# Designing a minibinder for RecX

The target is the regulatory protein RecX from Bradymonadales.

Target sequence: MKSLKSDAKEHTREDVEAAAYRFLARRDHACGELRQKLGRYDFEPELVEAVLSELVDRGYLDDARFAETQGQALARKGWGPAQIAHRLRQRGVESVHIDAVLDLVEAEASFRVRASEYLRGKFGAPETLDERAQRRAFRHMVYRGYAPGLVRRLLFDA

Starting binder: MTYDLNVLVAPIRDEDGLFYNVGFEVEPSSDEDEDDFGPKYEVSFEFPATGMTDDEVRAEVNKYVAQAAEEVRAEGFDIGDIIFHELPELD

The two are predicted to dock like this:
Amino acid sequence: MKSLKSDAKEHTREDVEAAAYRFLARRDHACGELRQKLGRYDFEPELVEAVLSELVDRGYLDDARFAETQGQALARKGWGPAQIAHRLRQRGVESVHIDAVLDLVEAEASFRVRASEYLRGKFGAPETLDERAQRRAFRHMVYRGYAPGLVRRLLFDA
Amino acid sequence: MTYDLNVLVAPIRDEDGLFYNVGFEVEPSSDEDEDDFGPKYEVSFEFPATGMTDDEVRAEVNKYVAQAAEEVRAEGFDIGDIIFHELPELD
Repeated sequence: MKSLKSDAKEHTREDVEAAAYRFLARRDHACGELRQKLGRYDFEPELVEAVLSELVDRGYLDDARFAETQGQALARKGWGPAQIAHRLRQRGVESVHIDAVLDLVEAEASFRVRASEYLRGKFGAPETLDERAQRRAFRHMVYRGYAPGLVRRLLFDA
Repeated sequence: MTYDLNVLVAPIRDEDGLFYNVGFEVEPSSDEDEDDFGPKYEVSFEFPATGMTDDEVRAEVNKYVAQAAEEVRAEGFDIGDIIFHELPELD
């Protein structure tokens, strides 16, 4: 097991930095996301962590900023809170930042309002749906990451 | 540029029985081409699956894969790979 990847020592800190900046030039990243991408290069892990730490210190990586920007974008696309959380978690964002962006999104426009607008755009006014259509809409809204209780109130509350 | 079509299969149960949601998400095939977080395009379908065998579910999913691929190509994406993802709700 040792020696199989000794070539990691052939790369410099500047090599790691160049790769990191090339990814960041295309878009913002979560720290864990960039770590994963850099892990595909045969870089010494300690160099990767040192570069990531420096990028955080300099503000080029900021998971709170990443979560805020991307969580708001996902909400604008009609994704519910469970899907927003899932997608951010998959990029390595910690719960504290996920919770913060969900609160921010809720404060800008509640998930009830967002769910209602998405539902109406996709399926039309709930009162025009027969029972089968209401159940189809329910399943879709839960798939989009909206809480079942919220969706029931939107579809079935008279 | 080529894009991967990610297939996300998830079960949902209600009073009508078992259903599957089949989601499709389009992303660049190469990390080097990625410029935005999240899928470039998405579409989803559902089908009733109460009493279906695994083979019947697979056949039904494949029909939606063909439909989604046609829709994605019509949106202008050149599809490279079709990738199936295991989701917790499939259990």

Every structure and effect described here comes from comparing computer predictions, not from measurements.

## The binder's tail and loops

Problem: Briefly, what does the binder substitution P88I do to binding?

Solution: It improves predicted binding. P88, in the binder's tail, has no steady partner, whereas I88 rests against target H86, plausibly adding useful nonpolar contact. Binder A10 also meets target Y143. This variant becomes the baseline, the best design so far, on which new trials build.

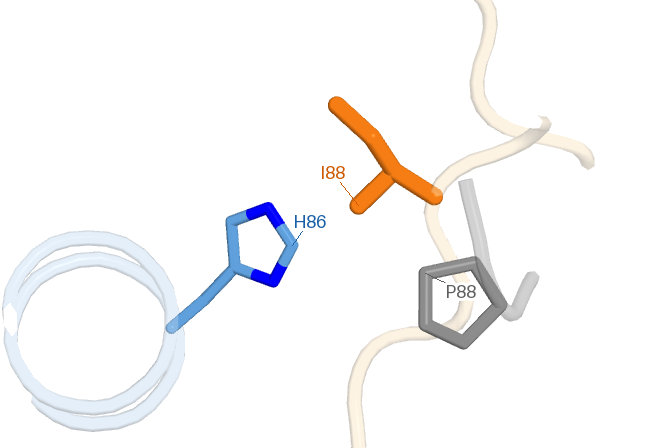
P88I beside target H86, with the old side chain gray, the new one orange and target residues blue. Only one of the repeated predictions is pictured each time, with dashes for its possible hydrogen bonds; the text counts only contacts that most of the models share.

Problem: Do D14I and D35L strengthen the binder's hold?

Solution: No, predicted binding gets much weaker. Binder D14 lies against target F138 and forms a salt bridge with target R139, while binder D35 only grazes the target. The variant cannot be placed reliably, so the missing bridge is only a suspected cause.

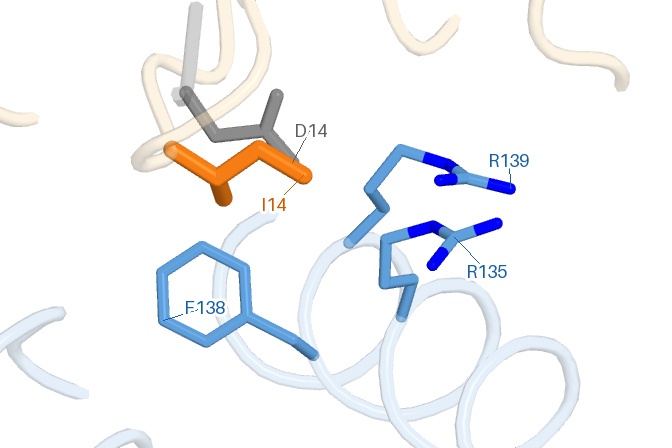
D14I with target R135, F138 and R139.

Problem: Is the variant with A10I and I88S predicted to improve on the baseline?

Solution: No, it is a step backward. Binder I10 touches target Y143 as alanine does, but the small, polar S88 lets go of target H86. That loss may matter, although binder L90 leaves target Y143 and takes up the contact.

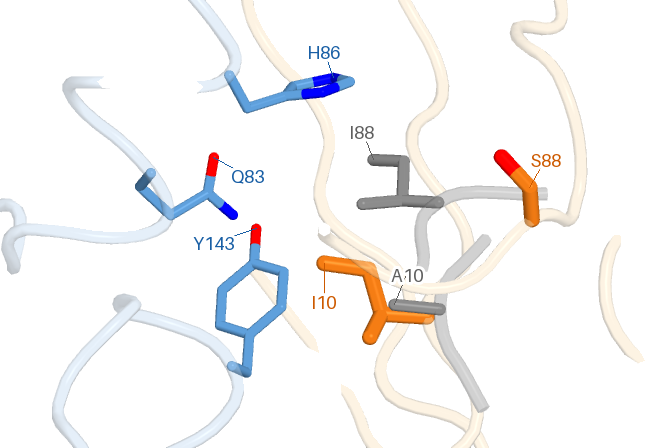
A10I and I88S with target Q83, H86 and Y143.

Problem: Do D31W and D36W make a stronger binder than the baseline?

Solution: No, a weaker one is predicted. Binder W31 keeps the aspartate's contact with target F23 but gives up target K37 and the salt bridge to target R40. Binder position 36 stays at the fringe, apparently offering little in return.

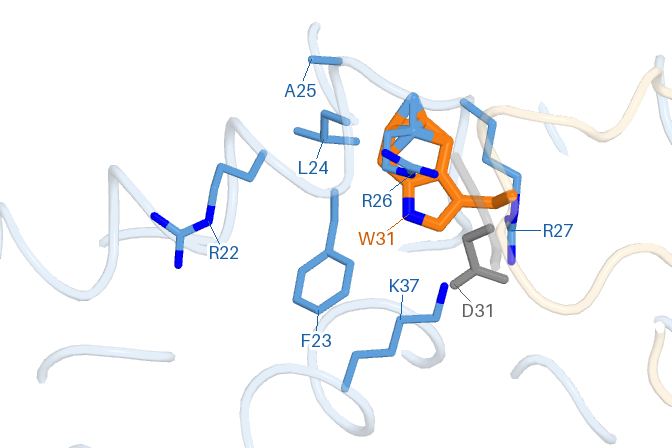
D31W with nearby target residues, including F23, R26 and K37.

Problem: How would F19P and I88T change the interaction?

Solution: They are expected to weaken it greatly. In the baseline, binder F19 leans on target R139 and binder I88 on target H86; the variant has no dependable placement. Proline may disrupt the second strand, and threonine offers less nonpolar surface, but this trial cannot separate the two.

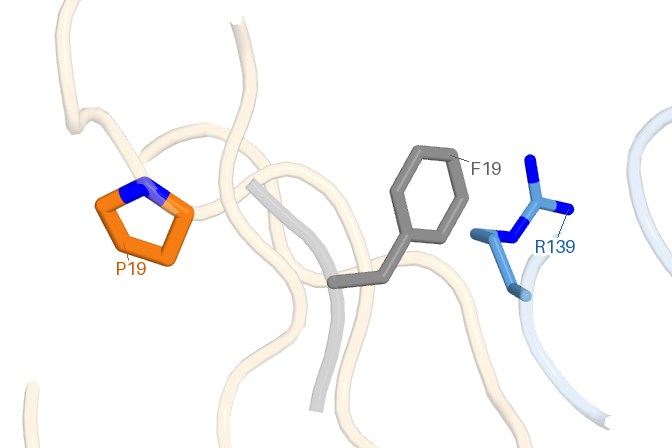
F19P, overlaid on the baseline pose, beside target R139.

Problem: Which direction does binding move with D31Y and E34D?

Solution: Sharply downward in the prediction. Binder Y31 still touches target F23, K37 and R40, but cannot form a salt bridge. The shorter binder D34 keeps its bridge to target R27 and loses the one to target K37. The binder also shifts, and both charge and reach may be involved.

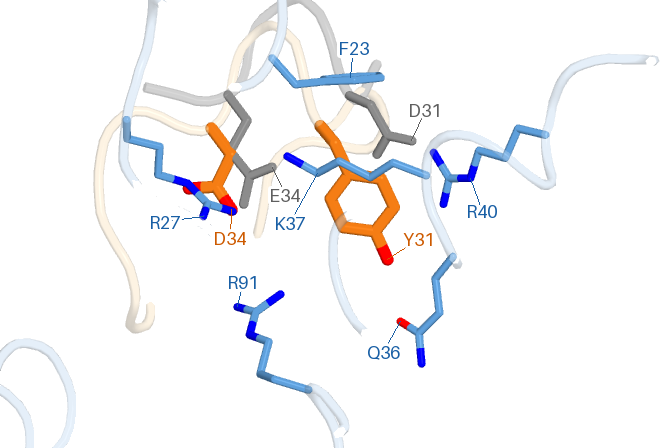
D31Y and E34D with target residues including F23, R27, K37 and R40.

## The strands and the target's R139 helix

Problem: In short, what do E42D and E46D do to binding?

Solution: They severely impair predicted binding. Yet both shortened acids keep their salt bridges, binder D42 to target R144 and binder D46 to target R139. Packing at position 46 moves from target R136 to R139, and contacts with target Y143 and K37 drop elsewhere, but this does not readily explain so large an effect.

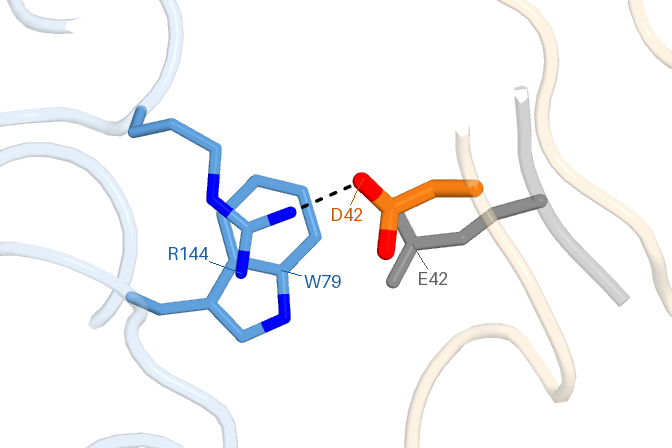
E42D with target W79 and R144.

Problem: Does E25Q tighten the binder's grip?

Solution: No, modelled binding gets weaker. Binder E25 pairs with target R87, whereas the neutral Q25 lies against target W79 in a shifted complex. Since the side chains are similar in size, the charge probably matters, even though binder E27 takes over the pairing.

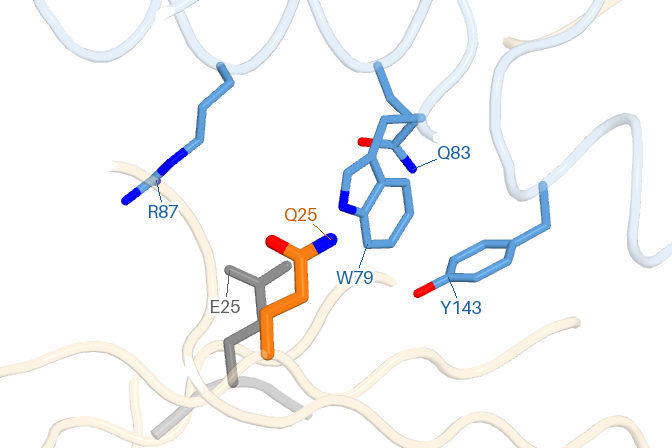
E25Q with target W79, Q83, R87 and Y143.

Problem: Would D14T with E46H be an improvement on the baseline?

Solution: No, it is a large predicted step backward. Both original acids form salt bridges with target R139, and neither replacement is negatively charged. That is a plausible cause, though the variant's position is too uncertain to read its contacts.

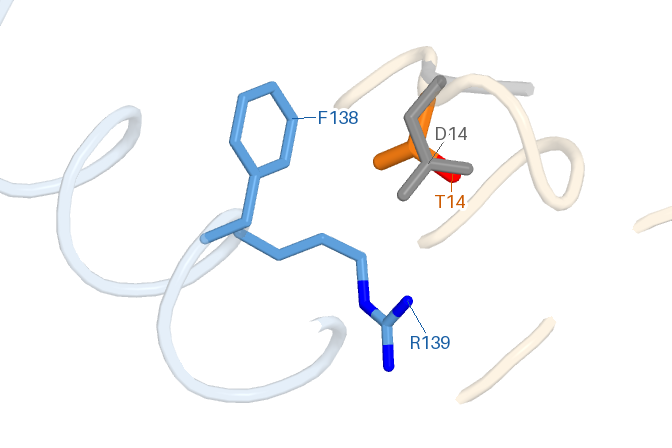
D14T, overlaid on the baseline pose, with target F138 and R139.

Problem: Is the variant with A10E and E15D a stronger binder?

Solution: No, it is predicted to be far weaker. Binder A10 sits against target Y143, while binder E15 has no regular partner. A larger, charged group may fit poorly beside that ring, but no trustworthy arrangement emerges to confirm it.

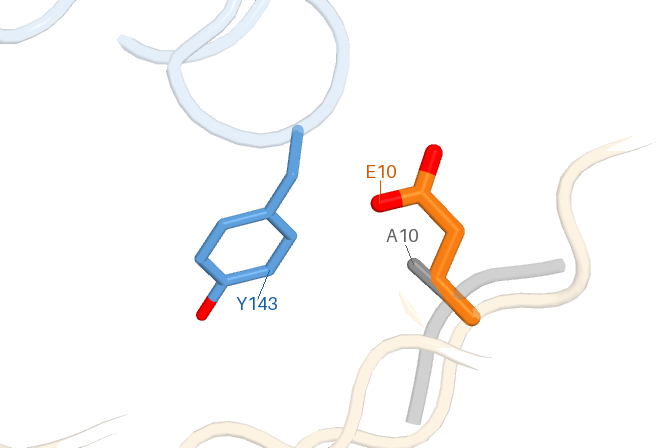
A10E, overlaid on the baseline pose, beside target Y143.

Problem: How would D16E and N21M alter the interaction?

Solution: They are predicted to strengthen it. Binder E16 keeps the salt bridge to target R135 and adds one to target R139. Where binder N21 touches only target Y143, the flexible, nonpolar M21 spreads across target R139, H140 and Y143. Either could account for the gain, and both join P88I in the baseline.

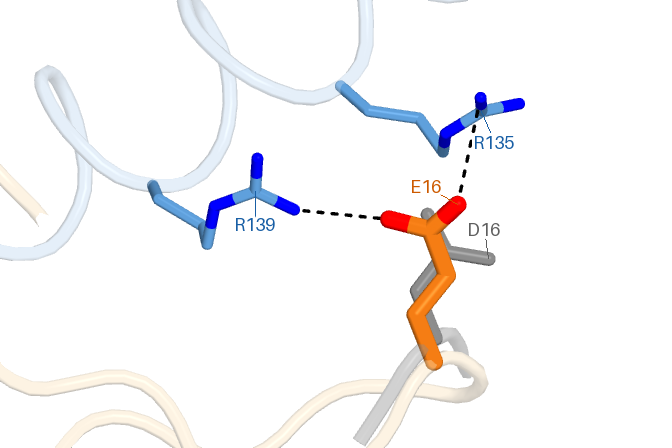
D16E with target R135 and R139.

Problem: Which way does binding move with D14Q and D33W?

Solution: Downward, as computed. Binder Q14 trades the salt bridge with target R139 for hydrogen bonds to that residue and the backbone of target R135. Binder W33 settles against target R26, which the aspartate only brushes, but binder E32 loses its hydrogen bond there and binder E34 its bridge to target K37. The new contacts seem not to repay the lost ones.

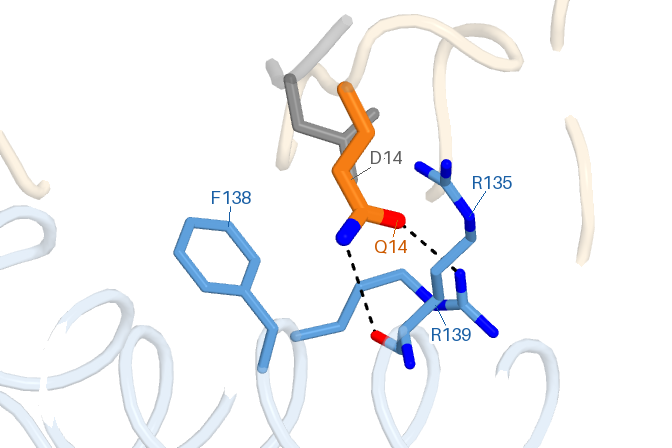
D14Q with target R135, F138 and R139.

## The long loop and the first strand

Problem: Briefly, what does D31W alone do to binding?

Solution: It impairs predicted binding. Tryptophan covers target F23, K37 and R40, more packing than the aspartate makes in this baseline, but it forfeits the salt bridge to target R40. Charge appears to count for more than bulk here, although binder I88 also slips off target H86.

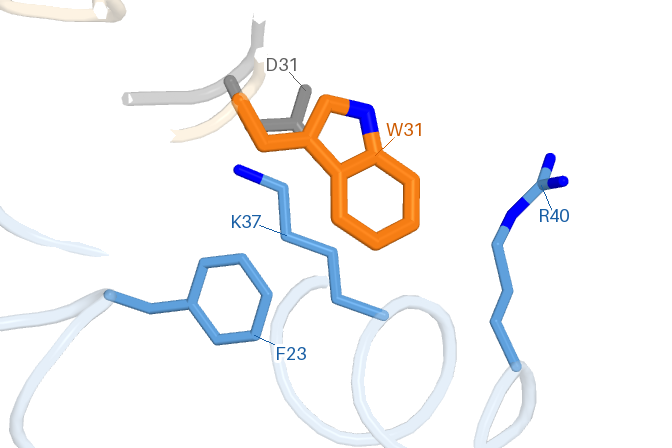
D31W with target F23, K37 and R40.

Problem: Do E16N and F37H strengthen the hold on the target?

Solution: No, predicted binding gets far weaker. Binder N16 loses the salt bridges to target R135 and R139. Binder F37 nestles against target Q70, L74 and R91, whereas the more polar H37 merely skims target K77. Either loss could be responsible.

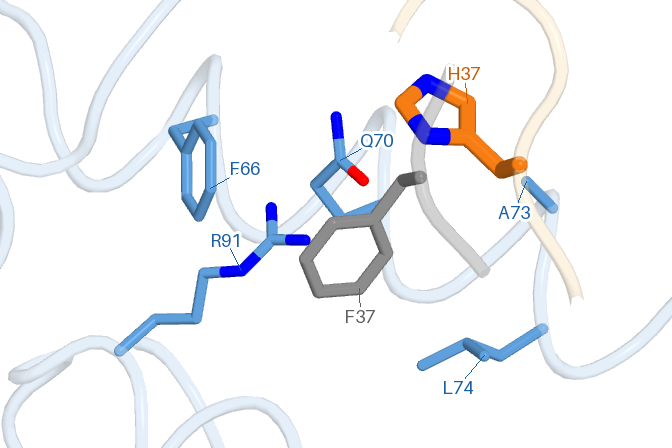
F37H with target F66, Q70, A73, L74 and R91.

Problem: Is L8Q predicted to improve on the baseline?

Solution: No, it is roughly equal. Binder L8 hardly reaches target R87 and Y143, and glutamine only brushes the tyrosine, which suggests a peripheral position. The baseline keeps leucine.

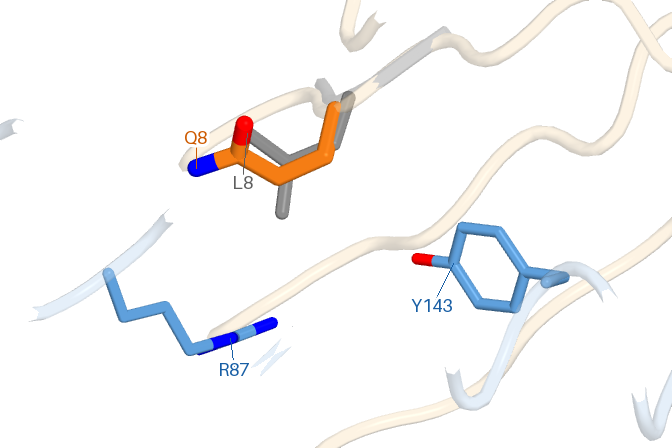
L8Q with target R87 and Y143.

Problem: Is the variant with E16D and G38L a stronger binder than the baseline?

Solution: Yes, it is predicted to be stronger. Back at aspartate, binder position 16 still bridges to target R135 and R139. Binder G38 scarcely meets target K77, while L38 fits against target L74 and K77, whose hydrocarbon portions suit leucine. Binder D33 also gains a backbone hydrogen bond to target R26, and binder F37 regains target F66. The added packing is a plausible explanation, though neither substitution is tested alone. Both enter the baseline.

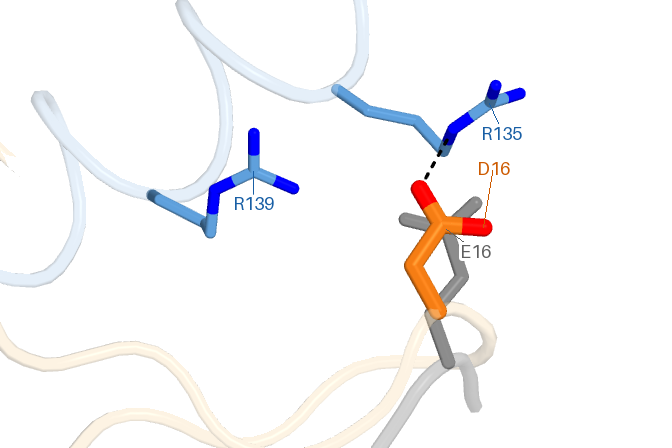
E16D with target R135 and R139.

Problem: How would D31E change the interaction?

Solution: It is expected to change little. Binder E31 loses touch with target F23 but keeps target K37 and the salt bridge to target R40, consistent with charge being the main need here. The baseline retains D31.

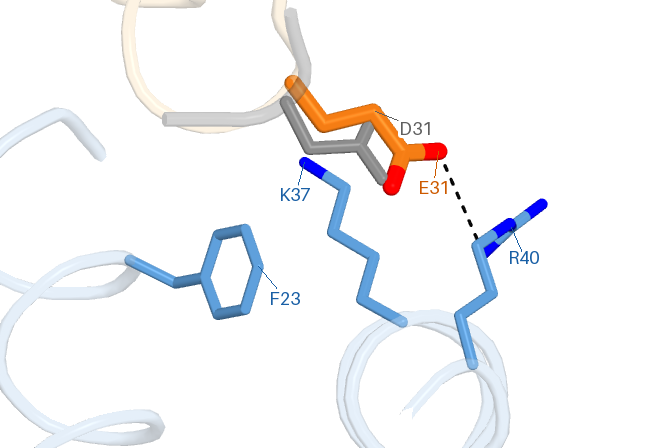
D31E with target F23, K37 and R40.

## The whole interface

The best design carries N21M, G38L and P88I, and is predicted to bind far better than the start.

Final binder: MTYDLNVLVAPIRDEDGLFYMVGFEVEPSSDEDEDDFLPKYEVSFEFPATGMTDDEVRAEVNKYVAQAAEEVRAEGFDIGDIIFHELIELD

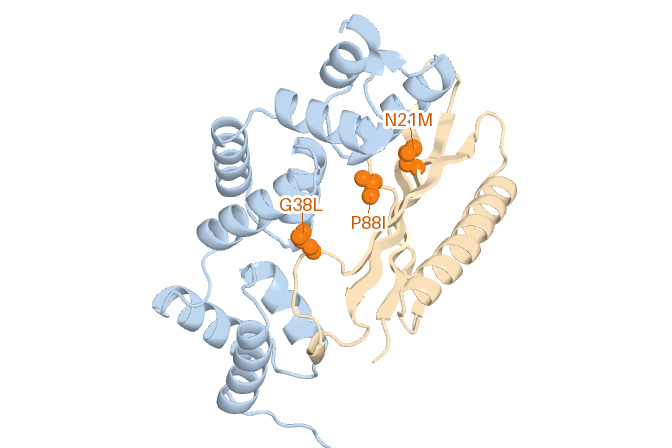
The final complex, with the target pale blue, the binder pale orange and side chains that differ from the start as orange spheres.

The predictions favor acidic side chains facing RecX's many positive charges. Binder D14, D16 and E46 gather around target R139, with D16 also reaching target R135. Binder E25 pairs with target R87, binder E42 with target R144, and binder E34 with target R27 and K37. Either acid at binder position 31 serves target R40. The evidence is most direct at positions 25 and 31, where single substitutions remove the charge.

Among those charges, the favored design has hydrophobic side chains: binder F19 and M21 on the target's R139 helix, binder F37 and L38 around target L74, and binder I88 on target H86. A small binder A10 sits against target Y143.

The predictions argue against replacing salt-bridging acids with neutral or aromatic residues, even when packing increases. More tentatively, because these substitutions come in pairs, they disfavor shortening binder E34, E42 or E46, putting proline at 19 or a charge at 10, and making 37 or 88 polar.